Substitutions in a minibinder against a PqqD family protein

A tyrosine on a strand of the target offered a binder both an aromatic ring to pack against and a hydroxyl for hydrogen bonding. The target was a PqqD family protein from Acidobacteriota, possibly a single domain of it, and the binder was a 94-residue miniprotein. All structures and outcomes here were computed, not measured, with the effect of each substitution inferred from a predicted complex.

Target sequence: MNSFPDEAFLAVVPFQALSSEPGEDGTVVLIRPKILSKRWTWLLRMMKKPNYRVKLDARGTAVWQACDGVRTVAEVAQVVAEAFPGEPDAIHRTALFIRELARGQFINLFHRPDPLS

Starting binder: MKEEEKFKKKLKKIEKRIAKAVKENPDDLFDLLEELRDIIREYYNNKGLLDDDDYDSGYFEVEEDFDKKDIRLDIIIEKMLEKAIDKVIKERNQ

That tyrosine, target Y52, met binder F66, I71 and D74. Binder E61 and E63 paired through their backbones with the target strand at K55 and R53, while the binder's helices lay against the target between I35 and M47. Each variant was built on, and compared with, the best design so far, called the current lead.

With D86E installed, the binder was predicted to be about equivalent to the starting design. Binder D86, in helix 3, had formed a salt bridge with target R39. Glutamate keeps the charge and lengthens the reach, but the variant had no reliable pose from which to read contacts. D86 stayed.

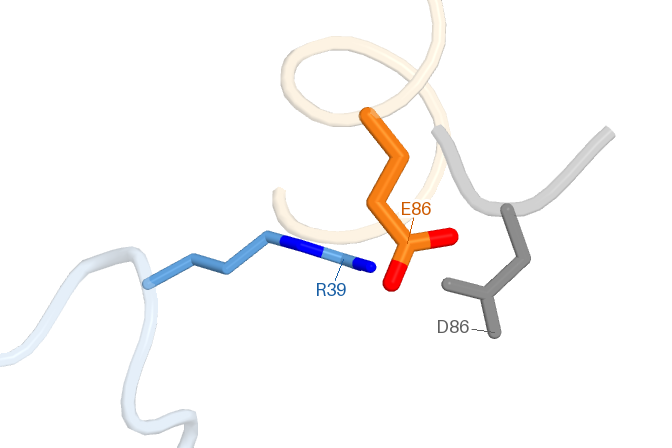
D86E overlaid on the earlier pose near target R39, with the old side chain gray, the new one orange and target residues blue. These views use one predicted model apiece and draw its polar contacts as dashes; the text goes by what most predictions agree on, which may be fewer bonds.

Following E82R, the target was predicted to be bound less well. Binder E82, also in helix 3, had made a hydrogen bond to target S37 and a salt bridge with R39. The variant's placement was uncertain, but setting a positive charge beside an arginine was a plausible cause. E82 was kept.

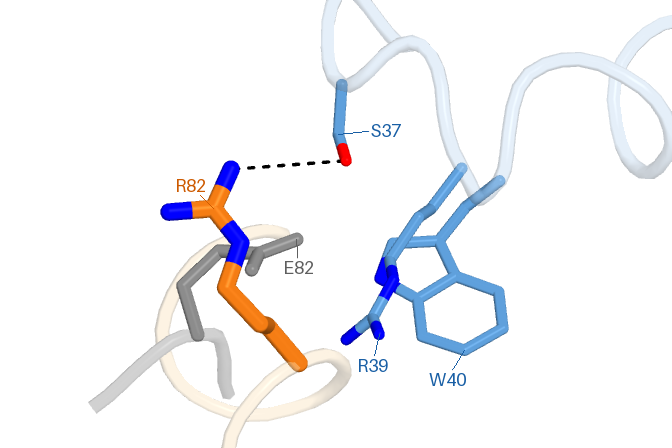
E82R with target S37, R39 and W40.

For F30L, predicted binding improved. Binder F30, in helix 2, had rested on target M46 and M47; leucine kept both and also reached L43. The smaller, branched side chain may have fitted this hydrophobic patch better than a flat ring. Elsewhere, binder R37 and V62 gained contact with target Y52. This variant became the current lead.

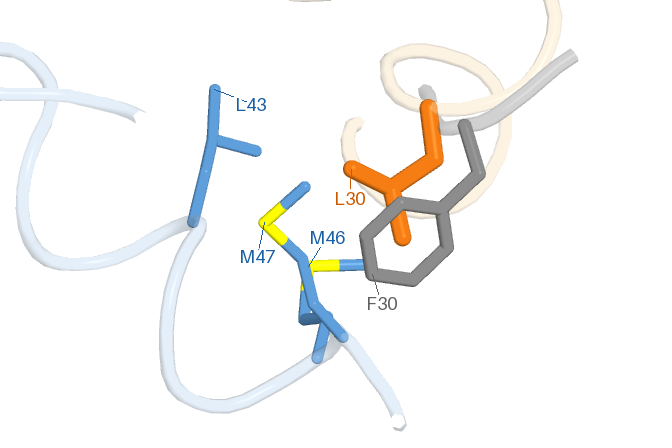
F30L with target L43, M46 and M47.

The Y59Q+F60L variant looked like a further improvement in the model. In the binder's loop, Q59 preserved the tyrosine's backbone pairing with target D57, gave up R93, and hydrogen bonded to target R59 and the backbone of G60. On the binder's strand, L60 retained target V54 and E100 but lost L56 and F97. Smaller side chains may have eased the fit along the target strand, though neither substitution was tested alone. Both were carried forward.

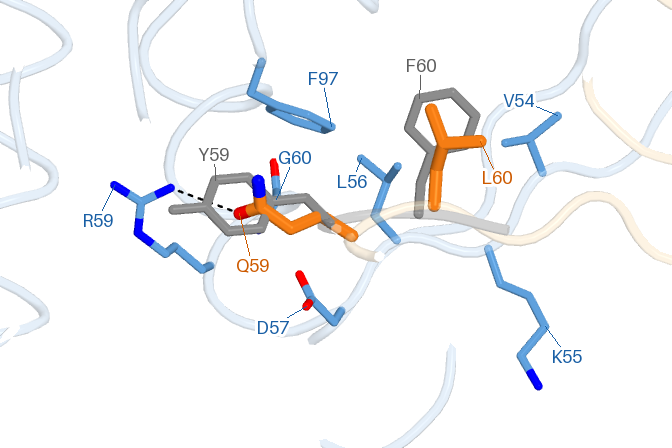
Y59Q+F60L with target V54, K55, L56, D57, R59, G60 and F97.

With D74P+E78I+D86S, the binder was predicted to be far inferior, and the variant was dropped. In helix 3, D74 had hydrogen bonded to target Y52, E78 to the backbone of target L36 and S37, and D86 had paired with target R39. No dependable pose emerged. Removing these carboxylates could have been costly, as could placing proline within a helix.

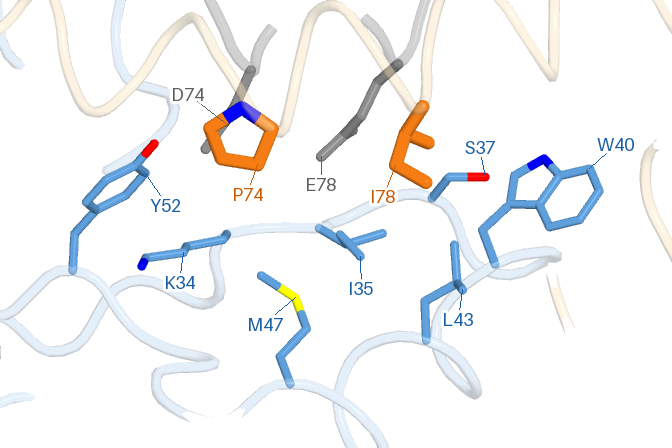
D74P and E78I with target K34, I35, S37, W40, L43, M47 and Y52.

Following L29F+E78H+I85W, modelled binding was far weaker than for the current lead. Binder F29 traded target W42 for W40 while keeping L43, and W85 covered target R39 and W40 as isoleucine had. Binder H78 still touched target I35 but lacked the glutamate's hydrogen bonds to the L36 and S37 backbone. That loss was a likely contributor, although the added bulk could not be excluded. None was retained.

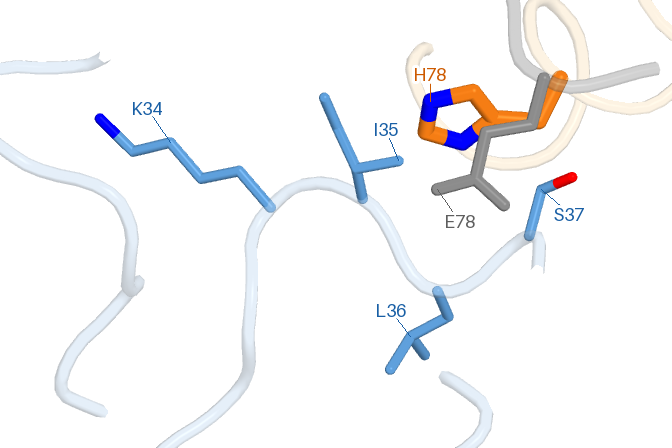
E78H with target K34, I35, L36 and S37.

For R37K, predicted binding stayed about where it was. At this helix 2 position, arginine and lysine alike only grazed target Y52, so exchanging one positive side chain for another altered little. The current lead was unchanged.

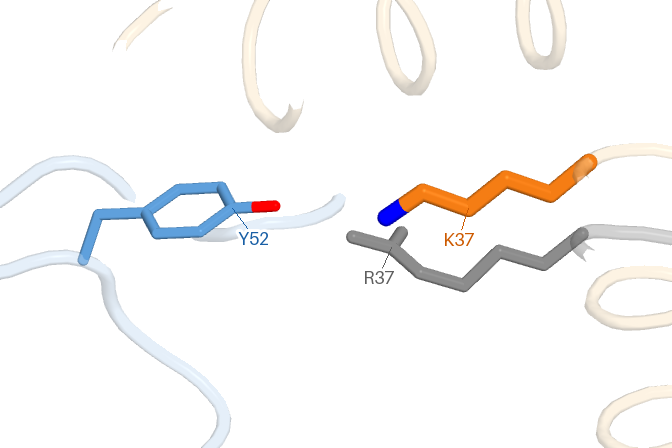
R37K with target Y52.

The R37K+K47E+I85Y variant looked like a step forward in the prediction. Binder K37 now hydrogen bonded to target Y52, while position 47 had no lasting contact before or after. Binder Y85 packed against target R39 and W40, partners well suited to an aromatic ring. Binder E78 settled against target L36 and S37, although the salt bridge from binder D86 to target R39 disappeared. Since R37K alone had been neutral, the gain presumably required at least one of the others. All three entered the current lead.

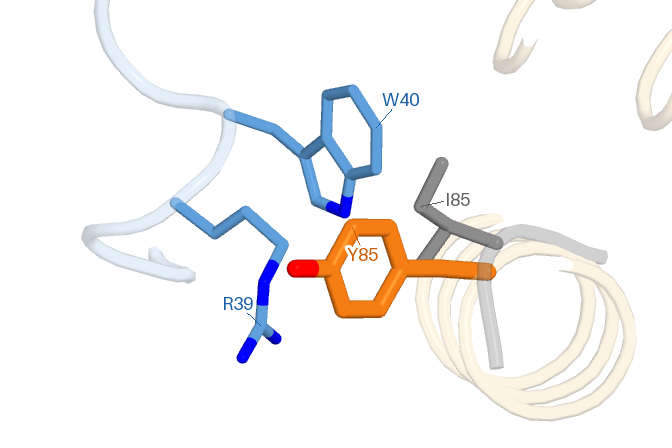
I85Y with target R39 and W40.

With D27E installed, the binder was predicted to be an equivalent one. Both acids, early in helix 2, merely brushed target W42 and M46, so the extra methylene had little to act on. Contacts elsewhere shifted in both directions, and D27 remained.

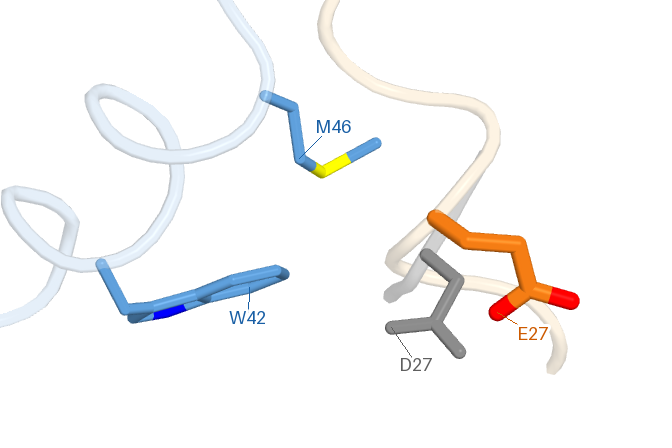
D27E with target W42 and M46.

Following L81M, the target was expected to be bound more weakly. Either side chain packed from helix 3 against target W40, but binder L29 lost that tryptophan and binder E78 lost target L36. Flexible methionine may have supported the surrounding packing less well than leucine, which was kept.

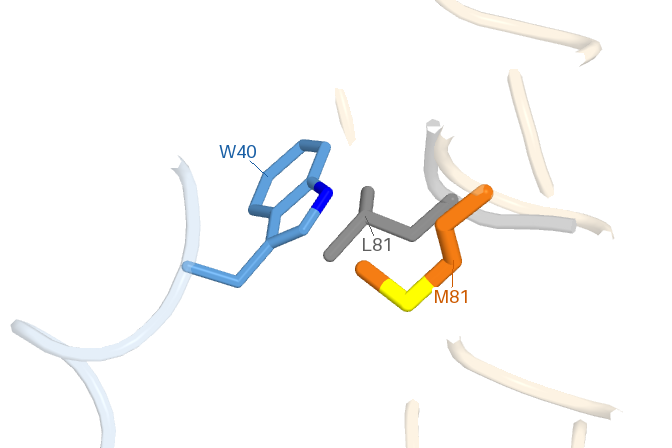
L81M with target W40.

For P26V, predicted binding worsened. Binder P26 had rested on target W42, and valine added M46. However, binder L29 lost target W40, and the hydrogen bonds between binder S57 and target E100 vanished. Proline may have shaped the start of helix 2 in a way that seated the whole binder. It was retained.

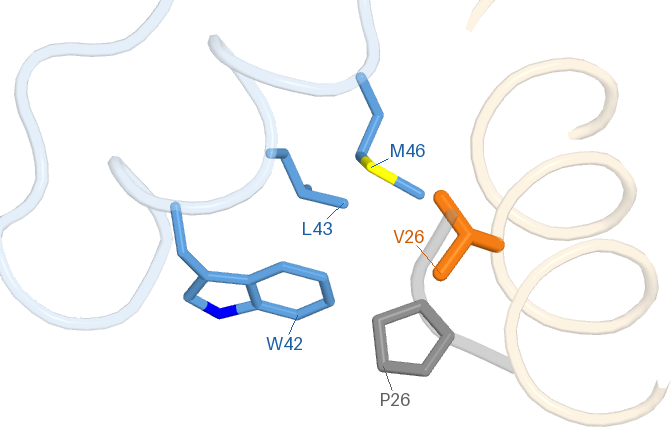
P26V with target W42, L43 and M46, the old binder overlaid on the new pose.

The Q59Y+L60F+Y85I variant, which restored three starting residues, looked like a large step backward in the model. Binder Y59 spread onto target R59, V63 and R93 but lacked the backbone pairing with D57. Binder F60 exchanged target L56 for L101, and I85 kept target R39 and W40. Binder E63 also lost its backbone pairing with target R53, suggesting that the larger rings disturbed strand alignment, though the reversion at 85 may have contributed. The current lead stood.

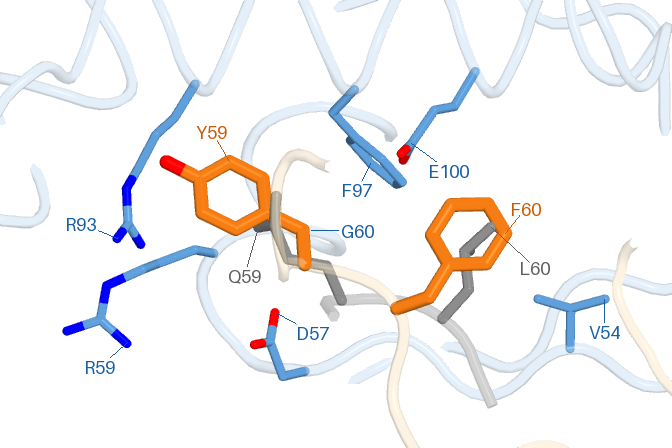
Q59Y+L60F with target V54, D57, R59, G60, R93, F97 and E100.

With L33I+Y55L, the binder was predicted to be inferior, and neither substitution was kept. Position 33 in helix 2 scarcely reached target L43 in either form. Binder Y55 had packed from the loop against target R103, whereas leucine found no stable partner. Binder K37 also lost its hydrogen bond to target Y52. Either the missing ring or the β-branched residue in the helix might have been responsible.

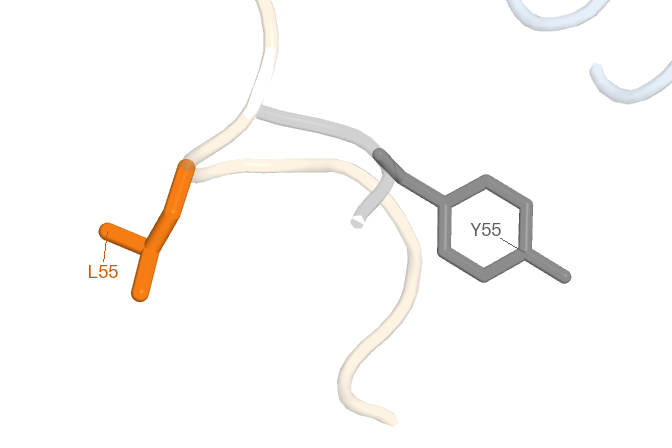
Y55L, the old binder overlaid on the new pose, with no target residue near enough to draw.

Following L30M+F66R, modelled binding was much weaker. Binder M30 kept target M46 and M47 and added L43. Binder R66, however, abandoned the contact that phenylalanine had made from its loop with target Y52, and the nearby salt bridge from binder E63 to target R53 was lost. This pointed toward F66R without isolating it. The variant was set aside.

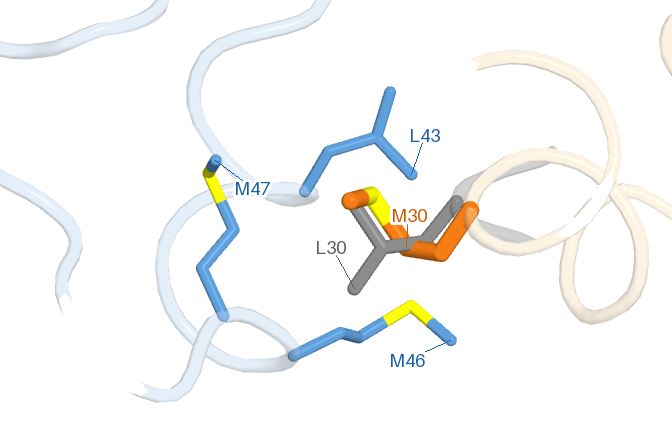
L30M with target L43, M46 and M47.

For N45E, predicted binding got better. Neither side chain at this helix 2 position made steady contact with the target, and the only addition was a hydrogen bond from binder Q59 to target R59. The contacts did not really explain the gain; helix stability or attraction to a basic target were possibilities. This variant became the current lead.

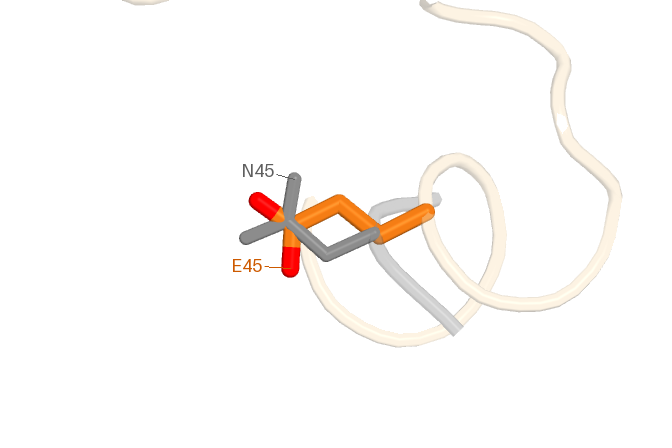
N45E, with no target residue near enough to draw.

The E82Y variant looked like a large setback in the prediction. Binder E82 had hydrogen bonded to target S37 and W40 and formed a salt bridge with R39, whereas tyrosine only leaned on R39. Together with E82R, this suggested that the position needed a negatively charged hydrogen-bond acceptor. E82 stayed.

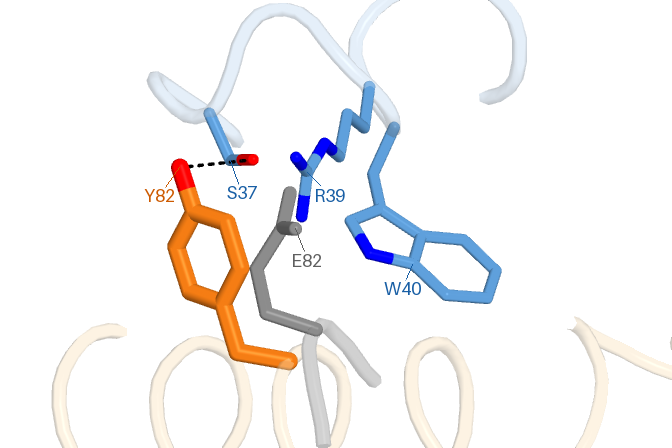
E82Y with target S37, R39 and W40.

With I71E installed, the binder was predicted to be poorer. Binder I71 had packed from helix 3 against target R32, Y52 and F106. Glutamate gained a salt bridge with R32 but left F106, and binder E63 lost its backbone pairing with target R53. The ion pair apparently did not repay putting a charge among aromatic rings, and I71 was kept.

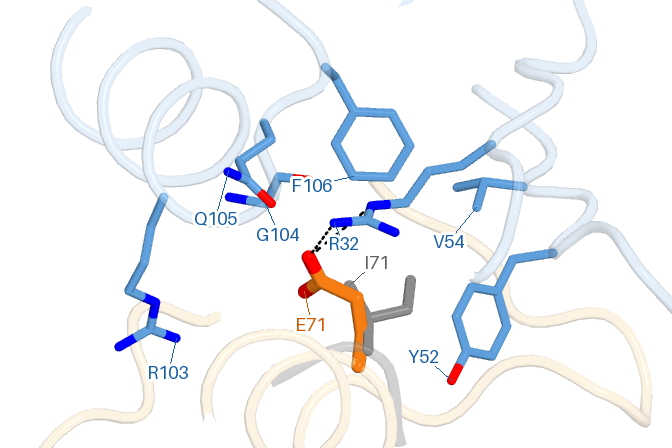
I71E with target R32, Y52, V54, R103, G104, Q105 and F106.

Following L30E+E78L, the target was expected to be bound far less well. Binder E30 hardly touched the target methionines on which leucine had rested. Binder L78 kept target I35 but could not hydrogen bond to the backbone of L36 and S37. A charge had been set against a hydrophobic patch and a hydrocarbon against polar backbone, and either mismatch could have mattered. Both were discarded.

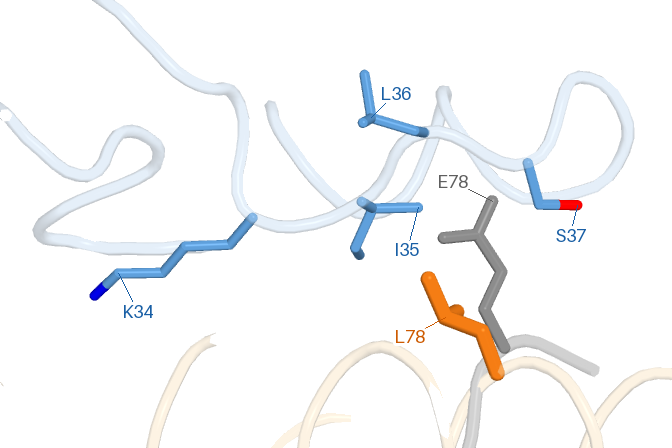
E78L with target K34, I35, L36 and S37.

For P26W, predicted binding declined. Binder W26 contacted target W40 as well as W42, yet binder S57 again lost its hydrogen bonds to target E100. As with valine, more local contact came with a distant loss, consistent with a positioning role for proline. P26 remained.

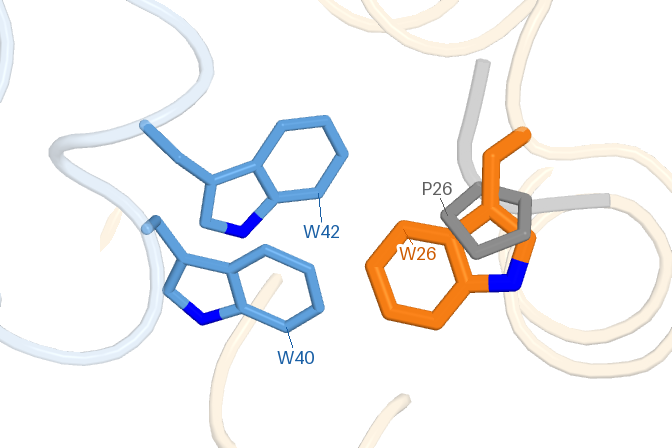
P26W with target W40 and W42.

The best design overall carried F30L+R37K+N45E+K47E+Y59Q+F60L+I85Y. It was predicted to bind far better than the starting design, with a confidently modelled interface.

Final binder: MKEEEKFKKKLKKIEKRIAKAVKENPDDLLDLLEELKDIIREYYENEGLLDDDDYDSGQLEVEEDFDKKDIRLDIIIEKMLEKAYDKVIKERNQ

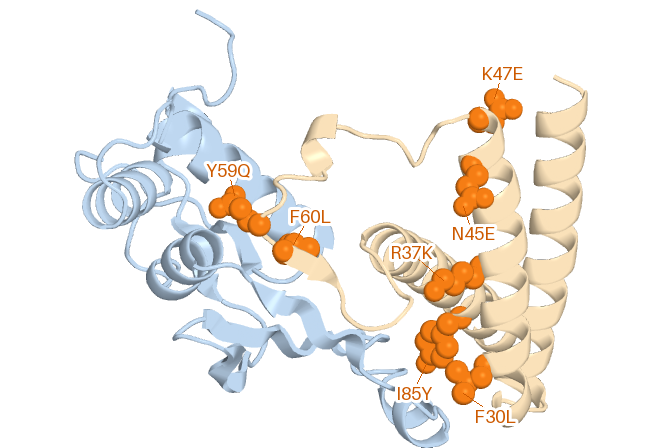
The final complex, with the target pale blue, the binder pale orange and side chains that differ from the start as orange spheres.

The predictions favored glutamate at binder position 82, facing target S37, R39 and W40, and probably at 78, facing the target's L36 and S37 backbone, although 78 was never changed alone. They favored hydrophobic cover for target W40, L43, M46 and M47 from binder L29, L30, L81 and Y85, with proline at 26 against target W42. Target Y52 was best served by binder F66 and I71 alongside the hydrogen-bonding K37 and D74. Along the target strand, the preferred arrangement was backbone pairing from binder residues 59, 61 and 63, with glutamine at 59 and leucine at 60.

The predictions argued against removing the acids at binder 78 and 82, introducing charge at 30, 66 or 71, replacing P26, and restoring aromatic rings at 59 and 60, with less certainty where substitutions had been combined. Added local contact was generally not favored when strand pairing or hydrogen bonds elsewhere were lost with it.